# Fitting a nanobody to HPr

A lysine stood out on one strand of the phosphocarrier protein HPr from Lysinibacillus sphaericus: despite its charged tip, it had three hydrophobic side chains of the starting nanobody resting against it. Every structure described here, and every gain, loss or lack of change, was estimated by computation rather than measured.

Target sequence: MKTQQFTVIDPLGIHARPASQLVAKATPFASAIEVRTEEKAANLKSILGVMGLALKQGSQFTLYVEGEDEDQAFEALATLLTEMGLAQ

Starting nanobody: EVQVVESGGGLVQPGGSLRLSCAASGFTSGGSLPDWAWYRQAPGNQHERVAIILADGITRYRDSVKGRFTISRDNAKNTGYLQMNSLKSEDTAVYYCATIGPDPGVPGVKLIYWGQGTQVTVSS

Predicted starting complex, target first:
Amino acid sequence: MKTQQFTVIDPLGIHARPASQLVAKATPFASAIEVRTEEKAANLKSILGVMGLALKQGSQFTLYVEGEDEDQAFEALATLLTEMGLAQ
Amino acid sequence: EVQVVESGGGLVQPGGSLRLSCAASGFTSGGSLPDWAWYRQAPGNQHERVAIILADGITRYRDSVKGRFTISRDNAKNTGYLQMNSLKSEDTAVYYCATIGPDPGVPGVKLIYWGQGTQVTVSS
Repeated sequence: MKTQQFTVIDPLGIHARPASQLVAKATPFASAIEVRTEEKAANLKSILGVMGLALKQGSQFTLYVEGEDEDQAFEALATLLTEMGLAQ
Repeated sequence: EVQVVESGGGLVQPGGSLRLSCAASGFTSGGSLPDWAWYRQAPGNQHERVAIILADGITRYRDSVKGRFTISRDNAKNTGYLQMNSLKSEDTAVYYCATIGPDPGVPGVKLIYWGQGTQVTVSS
């Protein structure tokens, strides 16, 4: 299991466009991929779930990745989050 | 309102056993069954998930507890359990129960309800 805490830095938060990009990146992996705040969780492969978390600039969340390809999935998603300026 | 209350913590010697219980109340019957999870936090460490039992009965464990800890649930009593055997000093932590279930108002999102925690101390 791979986990890391992030803080959203994008001024518009994780809105529809970056949410779709995250979902598209996550979907091909076999691992379970979850985004969790203190009180809510969503499957990162679900656009409805990601949008439903309503992550805004300054929101803290933890990325959980667990499965046979977890190292690849975690690296891909962590890289996408940081290189696109969405979170750190 | 959902309430989650842990019990069963205490002081044990290395190699001992404890059984933690997690009583949940206040959720609507007839909805999807929640997942039950146990987390722990030792002083100076981050929270870590110890075990989870999904609504469909699939269980997953942190590698360091696999083979020693067993998570279970009793749907009729709305109670989750963590059987902890062969306890080690490194298992010393506050243990938190969480229930994780669908948010009826927000599709695709789950709500997490936390207990207050129960102390487990493993000391020689």

Numbering runs sequentially along each chain and follows no antibody scheme. Target residues are marked HPr, and all others belong to the nanobody. Each variant was made from, and compared with, the reference, meaning the best design up to that point.

At the start, Val109, Leu111 and Ile112 of the CDR3 loop surrounded that lysine, HPr Lys40. Lys110 and Ile112 formed main-chain hydrogen bonds with HPr Ala41 and Glu39, respectively, while Val106 and Val109 met a target helix. Elsewhere, framework Tyr39 hydrogen-bonded to HPr Arg36, and Arg60 of CDR2 formed a salt bridge with HPr Glu66.

## CDR3 and the neighbouring loops

The CDR3 substitutions I100Y, V109S, L111H and I112E were together predicted to be severely damaging. The variant had no reliable binding pose, so its contacts could not be read. All three hydrophobic side chains around HPr Lys40 had become polar, and a larger ring had replaced Ile100 near HPr Arg36. Lost packing was a plausible cause, though no single substitution could be blamed.

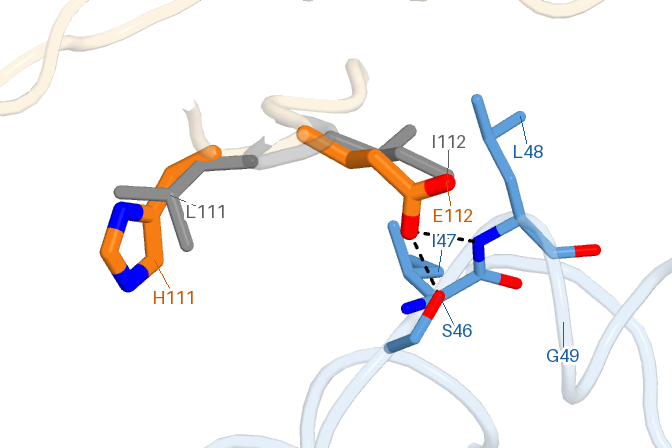
I112E and L111H with HPr Ser46, Ile47, Leu48 and Gly49, the old binder laid onto the new pose (old side chains gray, new ones orange, target residues blue). In every panel, a dashed line is a polar contact in that particular model; the text goes by what most predictions agree on, which may be fewer bonds.

L54R, in CDR2, was predicted to be tolerated, with no real gain, and was not kept. Neither leucine nor arginine made a lasting contact with the target. Framework Arg49 gained packing and a hydrogen bond with HPr Tyr64, while Arg60 lost its salt bridge to HPr Glu66, changes that may have cancelled out.

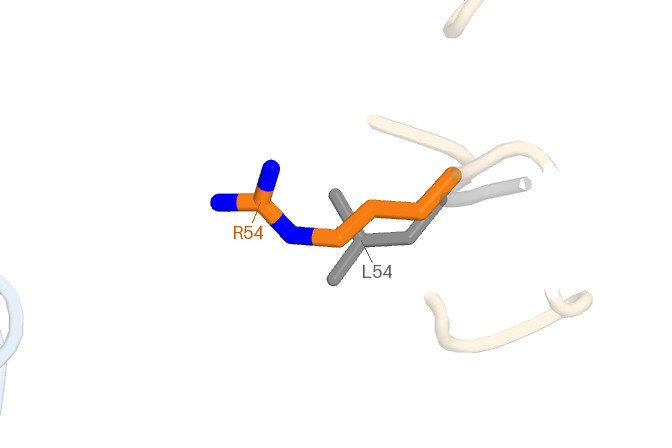
L54R, with no target residue near enough to be drawn.

Combining T28P, A55S, V106I and K110L was expected to reduce affinity sharply. Thr28 in CDR1 and Ala55 in CDR2 had made no steady contact, whereas Val106 had rested on HPr Gly52 and Lys110 had paired with the backbone of HPr Ala41. The variant could not be placed with confidence. Since leucine can make the same main-chain bond, the old contacts offered no clear explanation.

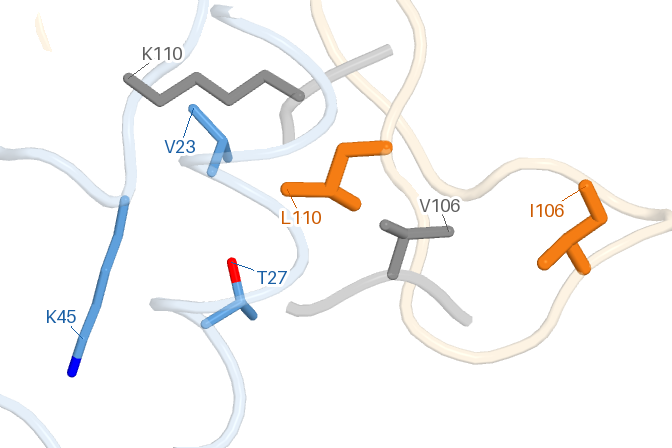
K110L and V106I with HPr Val23, Thr27 and Lys45, the old binder overlaid on the new pose.

A variant carrying S29F, L33E, W36Y and I112V was predicted to be highly damaging, and its pose was uncertain. Only Ile112 had been in steady contact, against HPr Glu39 and Lys40, and valine offered one carbon less for that packing. The three CDR1 substitutions might also have disturbed the nanobody's own structure.

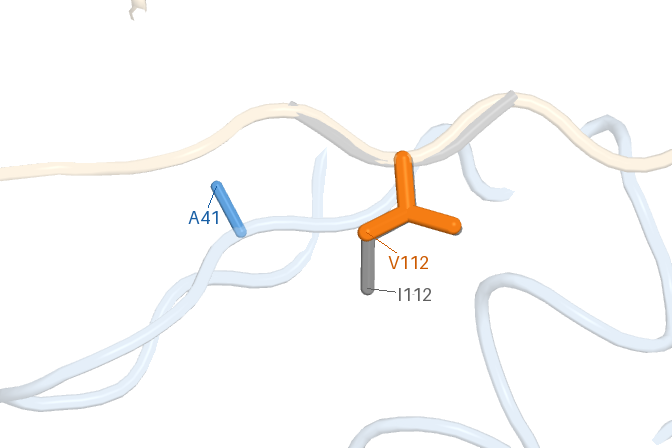
I112V with HPr Ala41, the old binder superimposed on the new pose.

On its own, K110S was expected to leave affinity about the same. Serine kept the main-chain hydrogen bond to HPr Ala41 and also lay against that residue, while Tyr39 traded its hydrogen bond to HPr Arg36 for packing. In this background, position 110 seemed to contribute chiefly through its backbone. Lysine was retained.

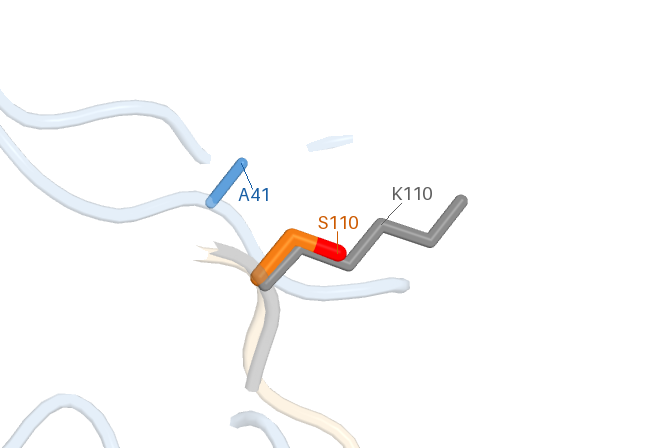
K110S beside HPr Ala41.

When K110S came with G108D, L111V and I112V, the set was predicted to be very damaging, and no dependable pose emerged. Gly108 had grazed HPr Ala41, Ala42, Asn43, Ser46 and Gly49, so there may have been little room for aspartate. The two valines also shortened side chains that had leaned on HPr Lys40. The starting design remained the reference.

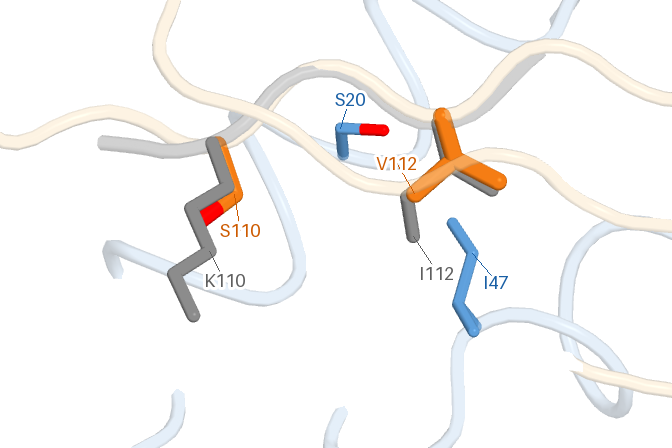
I112V and K110S with HPr Ser20 and Ile47, the old binder laid over the new pose.

## CDR2 and the charged face of the sheet

T28P, D35E, L54R and R60Y were jointly expected to enhance affinity, and this variant became the reference. Pro28 made no steady contact, but Glu35, one carbon longer than the aspartate it replaced in CDR1, reached HPr Arg36 in a new salt bridge, despite lying near the like-charged HPr Glu34. Arg54 bridged to both HPr Glu34 and Glu66, and Tyr60 lay against HPr Glu66 in place of the former ion pair. Lys110 also gained a salt bridge to HPr Glu34.

Better charge matching across the target's strands probably helped, although the credit could not be divided. Arg54 had found no partner when introduced alone, which suggested that its role depended on its neighbours.

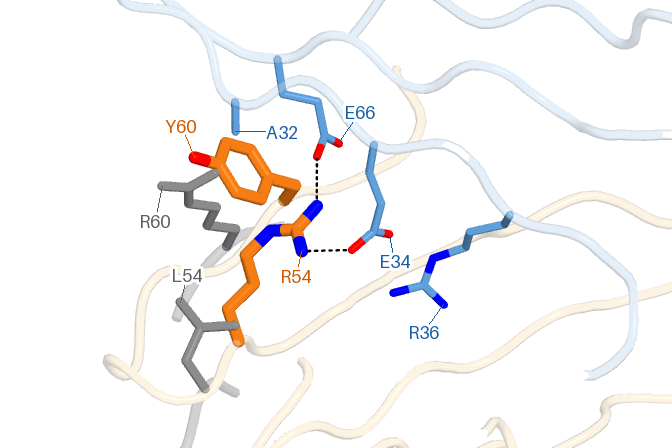
L54R and R60Y with HPr Ala32, Glu34, Arg36 and Glu66.

The set R54Y, Y60R, P102E and L111N was predicted to be damaging. Tyr54 lost both salt bridges made by arginine, Arg60 merely rested against HPr Glu66, and Lys110 lost its bridge to HPr Glu34. In CDR3, Glu102 found no partner, while Asn111 hydrogen-bonded to HPr Lys40. Weaker pairing with the two target glutamates was a likely cost.

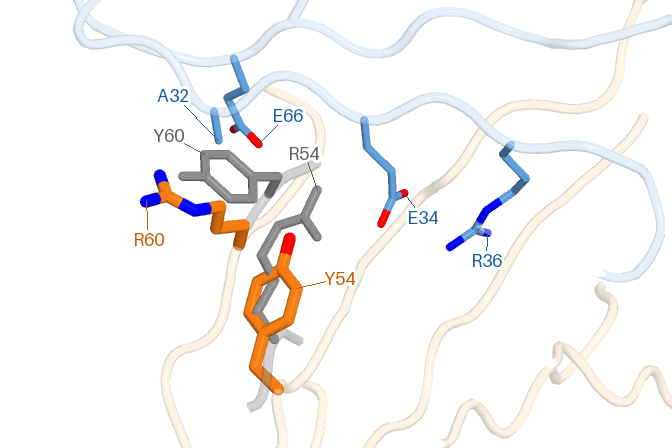
R54Y and Y60R with HPr Ala32, Glu34, Arg36 and Glu66.

The single reversion Y60R was expected to reduce affinity. Arg60 kept the packing on HPr Glu66 and added a salt bridge to it, yet Arg54 lost its bridges to HPr Glu34 and Glu66, and Arg49 lost one to HPr Glu66. The arginines appeared to compete for a small acidic patch, which neutral tyrosine could touch without displacing them. One new salt bridge had come at the price of others.

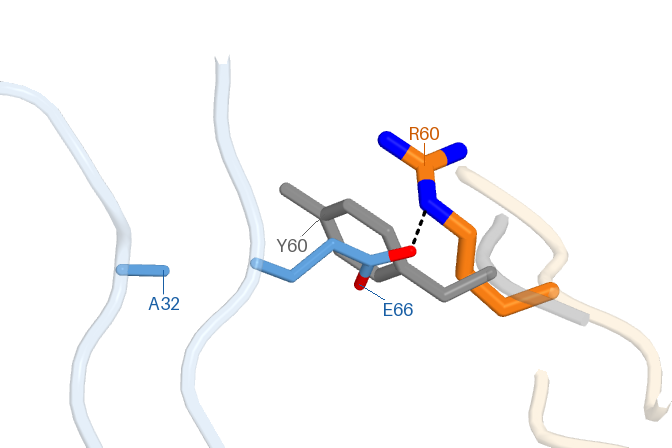
Y60R with HPr Ala32 and Glu66.

## The CDR3 tip and the target helix

Together, S29P, L33I, D56S and V106I were predicted to be tolerated, without benefit, and were not carried forward. The first three positions, in CDR1 and CDR2, had no stable contact before or after. Ile106 sat on HPr Gly52 as valine had, a surface where the lack of a side chain could accommodate either. Added packing by Ile100 and Ile112 against HPr Arg36 brought no evident advantage.

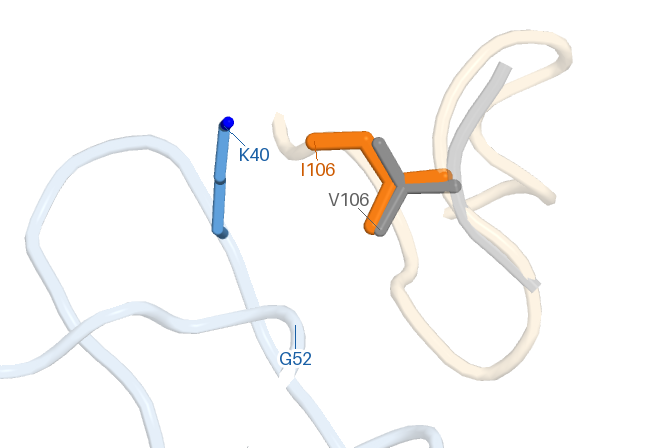
V106I with HPr Lys40 and Gly52.

With E35D, P107L, V109Q and K110V, affinity was expected to fall steeply, and the pose became unreliable. Val109 had fitted between HPr Lys40, Gly49 and Gly52, a snug site probably ill suited to a longer, polar glutamine. The variant also replaced a rigid proline, removed the charge that paired with HPr Glu34 and shortened the partner of HPr Arg36. Any of these could have contributed.

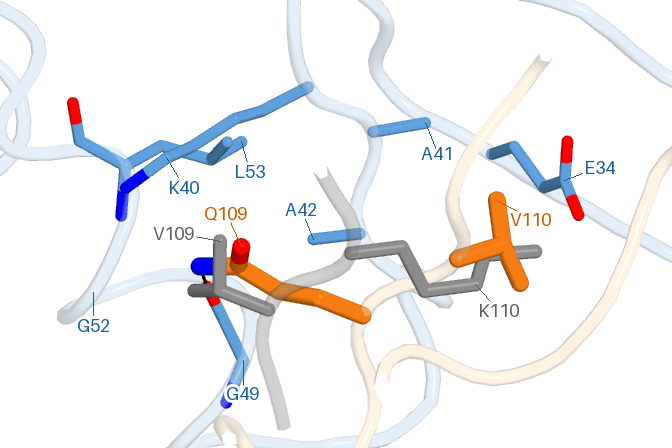
V109Q and K110V with HPr Glu34, Lys40, Ala41, Gly49, Gly52 and Leu53.

Y60K, P107F, K110W and I112Q made up a variant predicted to be strongly damaging. Without a trustworthy pose, only the former contacts gave clues. Lysine returned a positive charge to position 60, tryptophan could not form the salt bridge with HPr Glu34, and glutamine put a polar group where Ile112 had covered HPr Glu39 and Lys40.

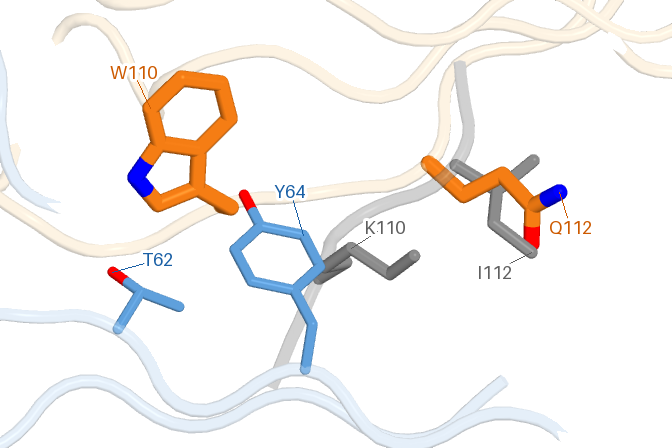
K110W and I112Q with HPr Thr62 and Tyr64, the old binder overlaid on the new pose.

Introducing R54Y, Y60R, G108R and V109Q was expected to reduce affinity greatly, and left the binding mode unresolved. The CDR2 pair undid the arrangement around HPr Glu34 and Glu66. In CDR3, long polar side chains replaced a glycine and a valine lying close to HPr Gly49, which may have crowded the loop off the helix.

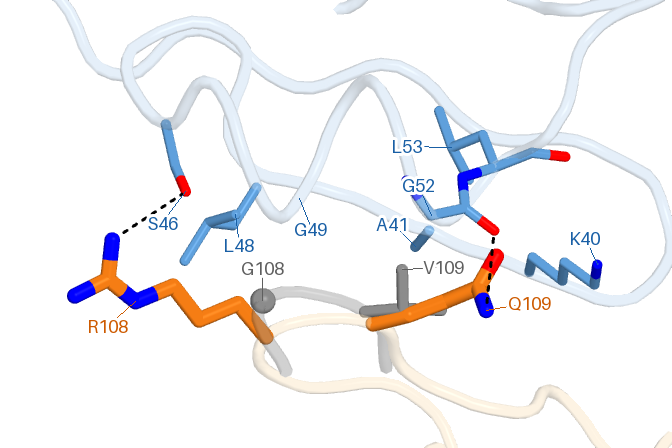
V109Q and G108R with HPr Lys40, Ala41, Ser46, Leu48, Gly49, Gly52 and Leu53.

P107F alone was predicted to be damaging. Proline had only brushed HPr Leu48 and Gly49, whereas phenylalanine packed against HPr Leu48, so the contacts did not explain the result. Proline restricts the backbone, and its value may have lain in holding the shape of CDR3.

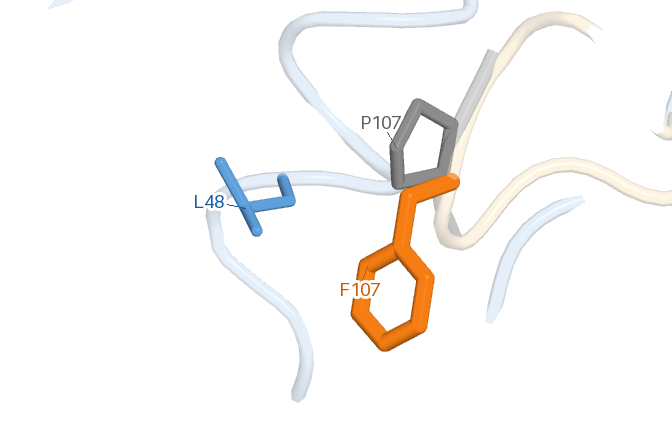
P107F beside HPr Leu48.

## Around HPr Glu39 and Lys40

For Y60A, V109K, K110H and I112K, the prediction was a large reduction in affinity, with no convincing placement on the target. Two lysines replaced hydrophobic residues that had flanked HPr Lys40, making charge repulsion a reasonable suspect. The variant also gave up the ring against HPr Glu66 and the lysine paired with HPr Glu34.

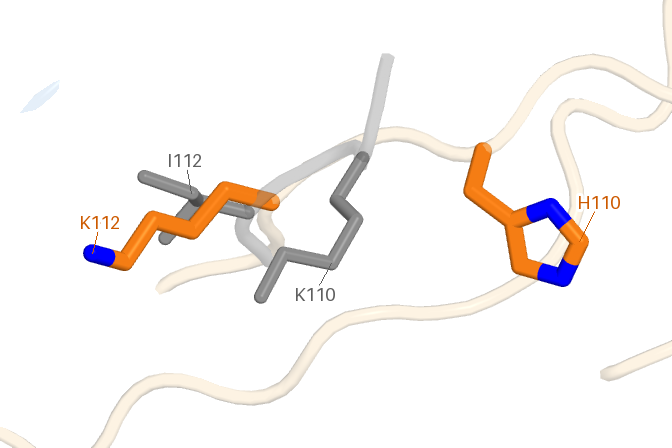
I112K and K110H, the old binder laid onto the new pose, with no target residue close enough to be drawn.

The combination of S32G, Y60R, G101V and L111N was expected to leave affinity essentially unchanged, and the reference stood. Positions 32 and 101 made no steady contact. Arg60 bridged to HPr Glu66, while Arg54 lost its bridge to HPr Glu34. Asn111 hydrogen-bonded to HPr Lys40, which also gained a salt bridge from Asp103. Because Y60R alone had been unfavourable, another substitution here presumably offset it.

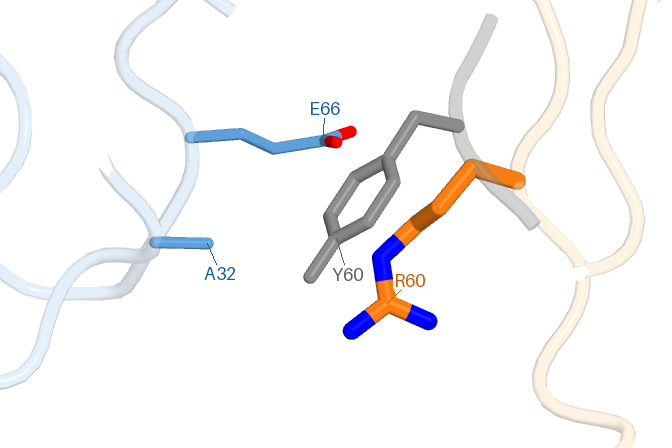
Y60R shown with HPr Ala32 and Glu66.

By itself, L111N was predicted to be advantageous, and it entered the reference. Leucine had offered HPr Lys40 only nonpolar contact. Asparagine formed a hydrogen bond with it, and Asp103 again joined in with a salt bridge. A lysine has a hydrocarbon stem and a charged tip, and this arrangement seemed to serve both, since Val109 and Ile112 still supplied packing. That benefit could explain the balance in the preceding variant.

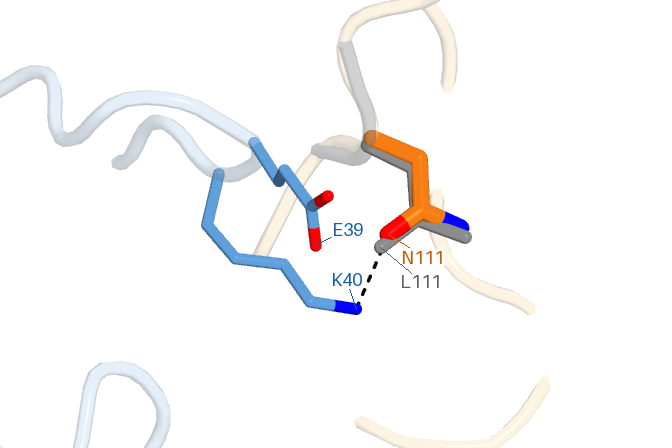
L111N with HPr Glu39 and Lys40.

Adding S29P, G101I, G105N and V106I was expected to enhance affinity slightly, and all four were carried into the reference. Ile106 kept the contact with HPr Gly52, and the other positions had no persistent target contact before or after. The contacts did not account for the small gain, which might have reflected loop shape.

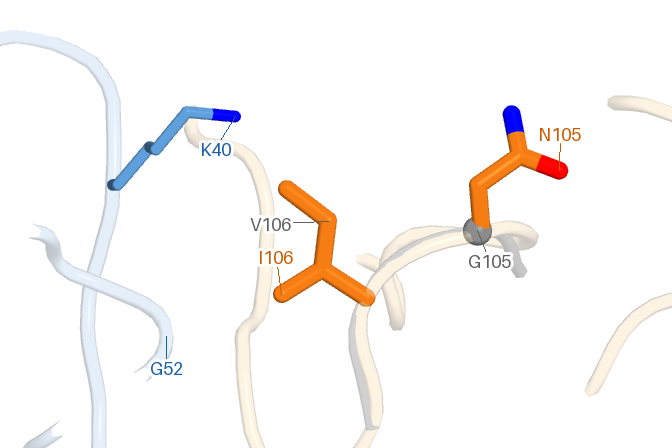
V106I and G105N with HPr Lys40 and Gly52.

The substitution I112R was predicted to be severely damaging and was not kept. Arginine preserved the main-chain bond to HPr Glu39 and the packing on HPr Glu39 and Lys40, and even added a hydrogen bond to the backbone of HPr Thr37. However, where isoleucine had lain against HPr Arg36, two positive charges now sat close together. Tyr60 also lost contact with HPr Glu66, as did Arg62 with HPr Met1. Repulsion and lost packing probably outweighed the new bond.

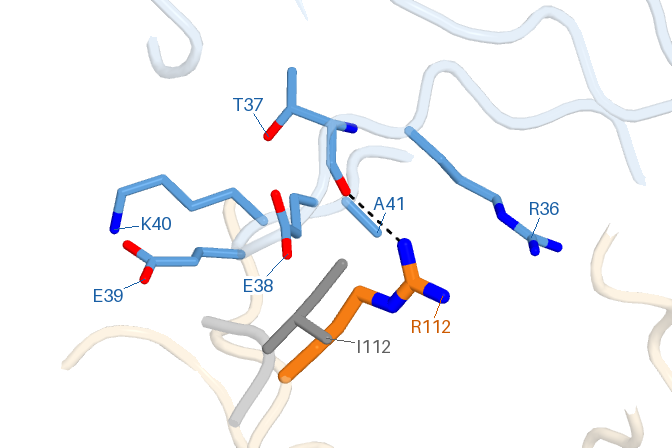
I112R with HPr Arg36, Thr37, Glu38, Glu39, Lys40 and Ala41.

## The interface as a whole

The best design carried T28P, S29P, D35E, L54R, R60Y, G101I, G105N, V106I and L111N. Together they were expected to enhance affinity greatly over the start, although the modelled interface was only moderately certain.

Final nanobody: EVQVVESGGGLVQPGGSLRLSCAASGFPPGGSLPEWAWYRQAPGNQHERVAIIRADGITYYRDSVKGRFTISRDNAKNTGYLQMNSLKSEDTAVYYCATIIPDPNIPGVKNIYWGQGTQVTVSS

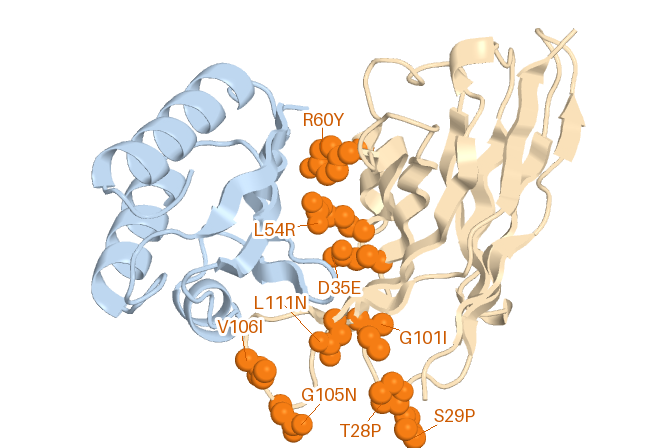
The whole final complex, with HPr pale blue, the nanobody pale orange and the side chains that differ from the start as orange spheres.

The predictions favoured a CDR3 that paired its backbone with HPr Ala41 and Glu39 through positions 110 and 112, with framework Trp114 bonded to the backbone of HPr Glu38. HPr Lys40 was best served by hydrophobic Val109 and Ile112 together with polar Asn111 and acidic Asp103. At the helix, valine or isoleucine suited position 106, and proline was preferred to phenylalanine at 107. Every variant that altered Gly108 or Val109 fared far worse, though neither was changed alone.

On the sheet, the predictions favoured complementary charges: Glu35 for HPr Arg36, Arg54 and Lys110 for HPr Glu34, and Arg49 and Arg54 for HPr Glu66, with neutral Tyr60 alongside. They argued against a competing arginine at 60, a positive charge at 112 beside HPr Arg36, and replacing several of the hydrophobic CDR3 contacts at once.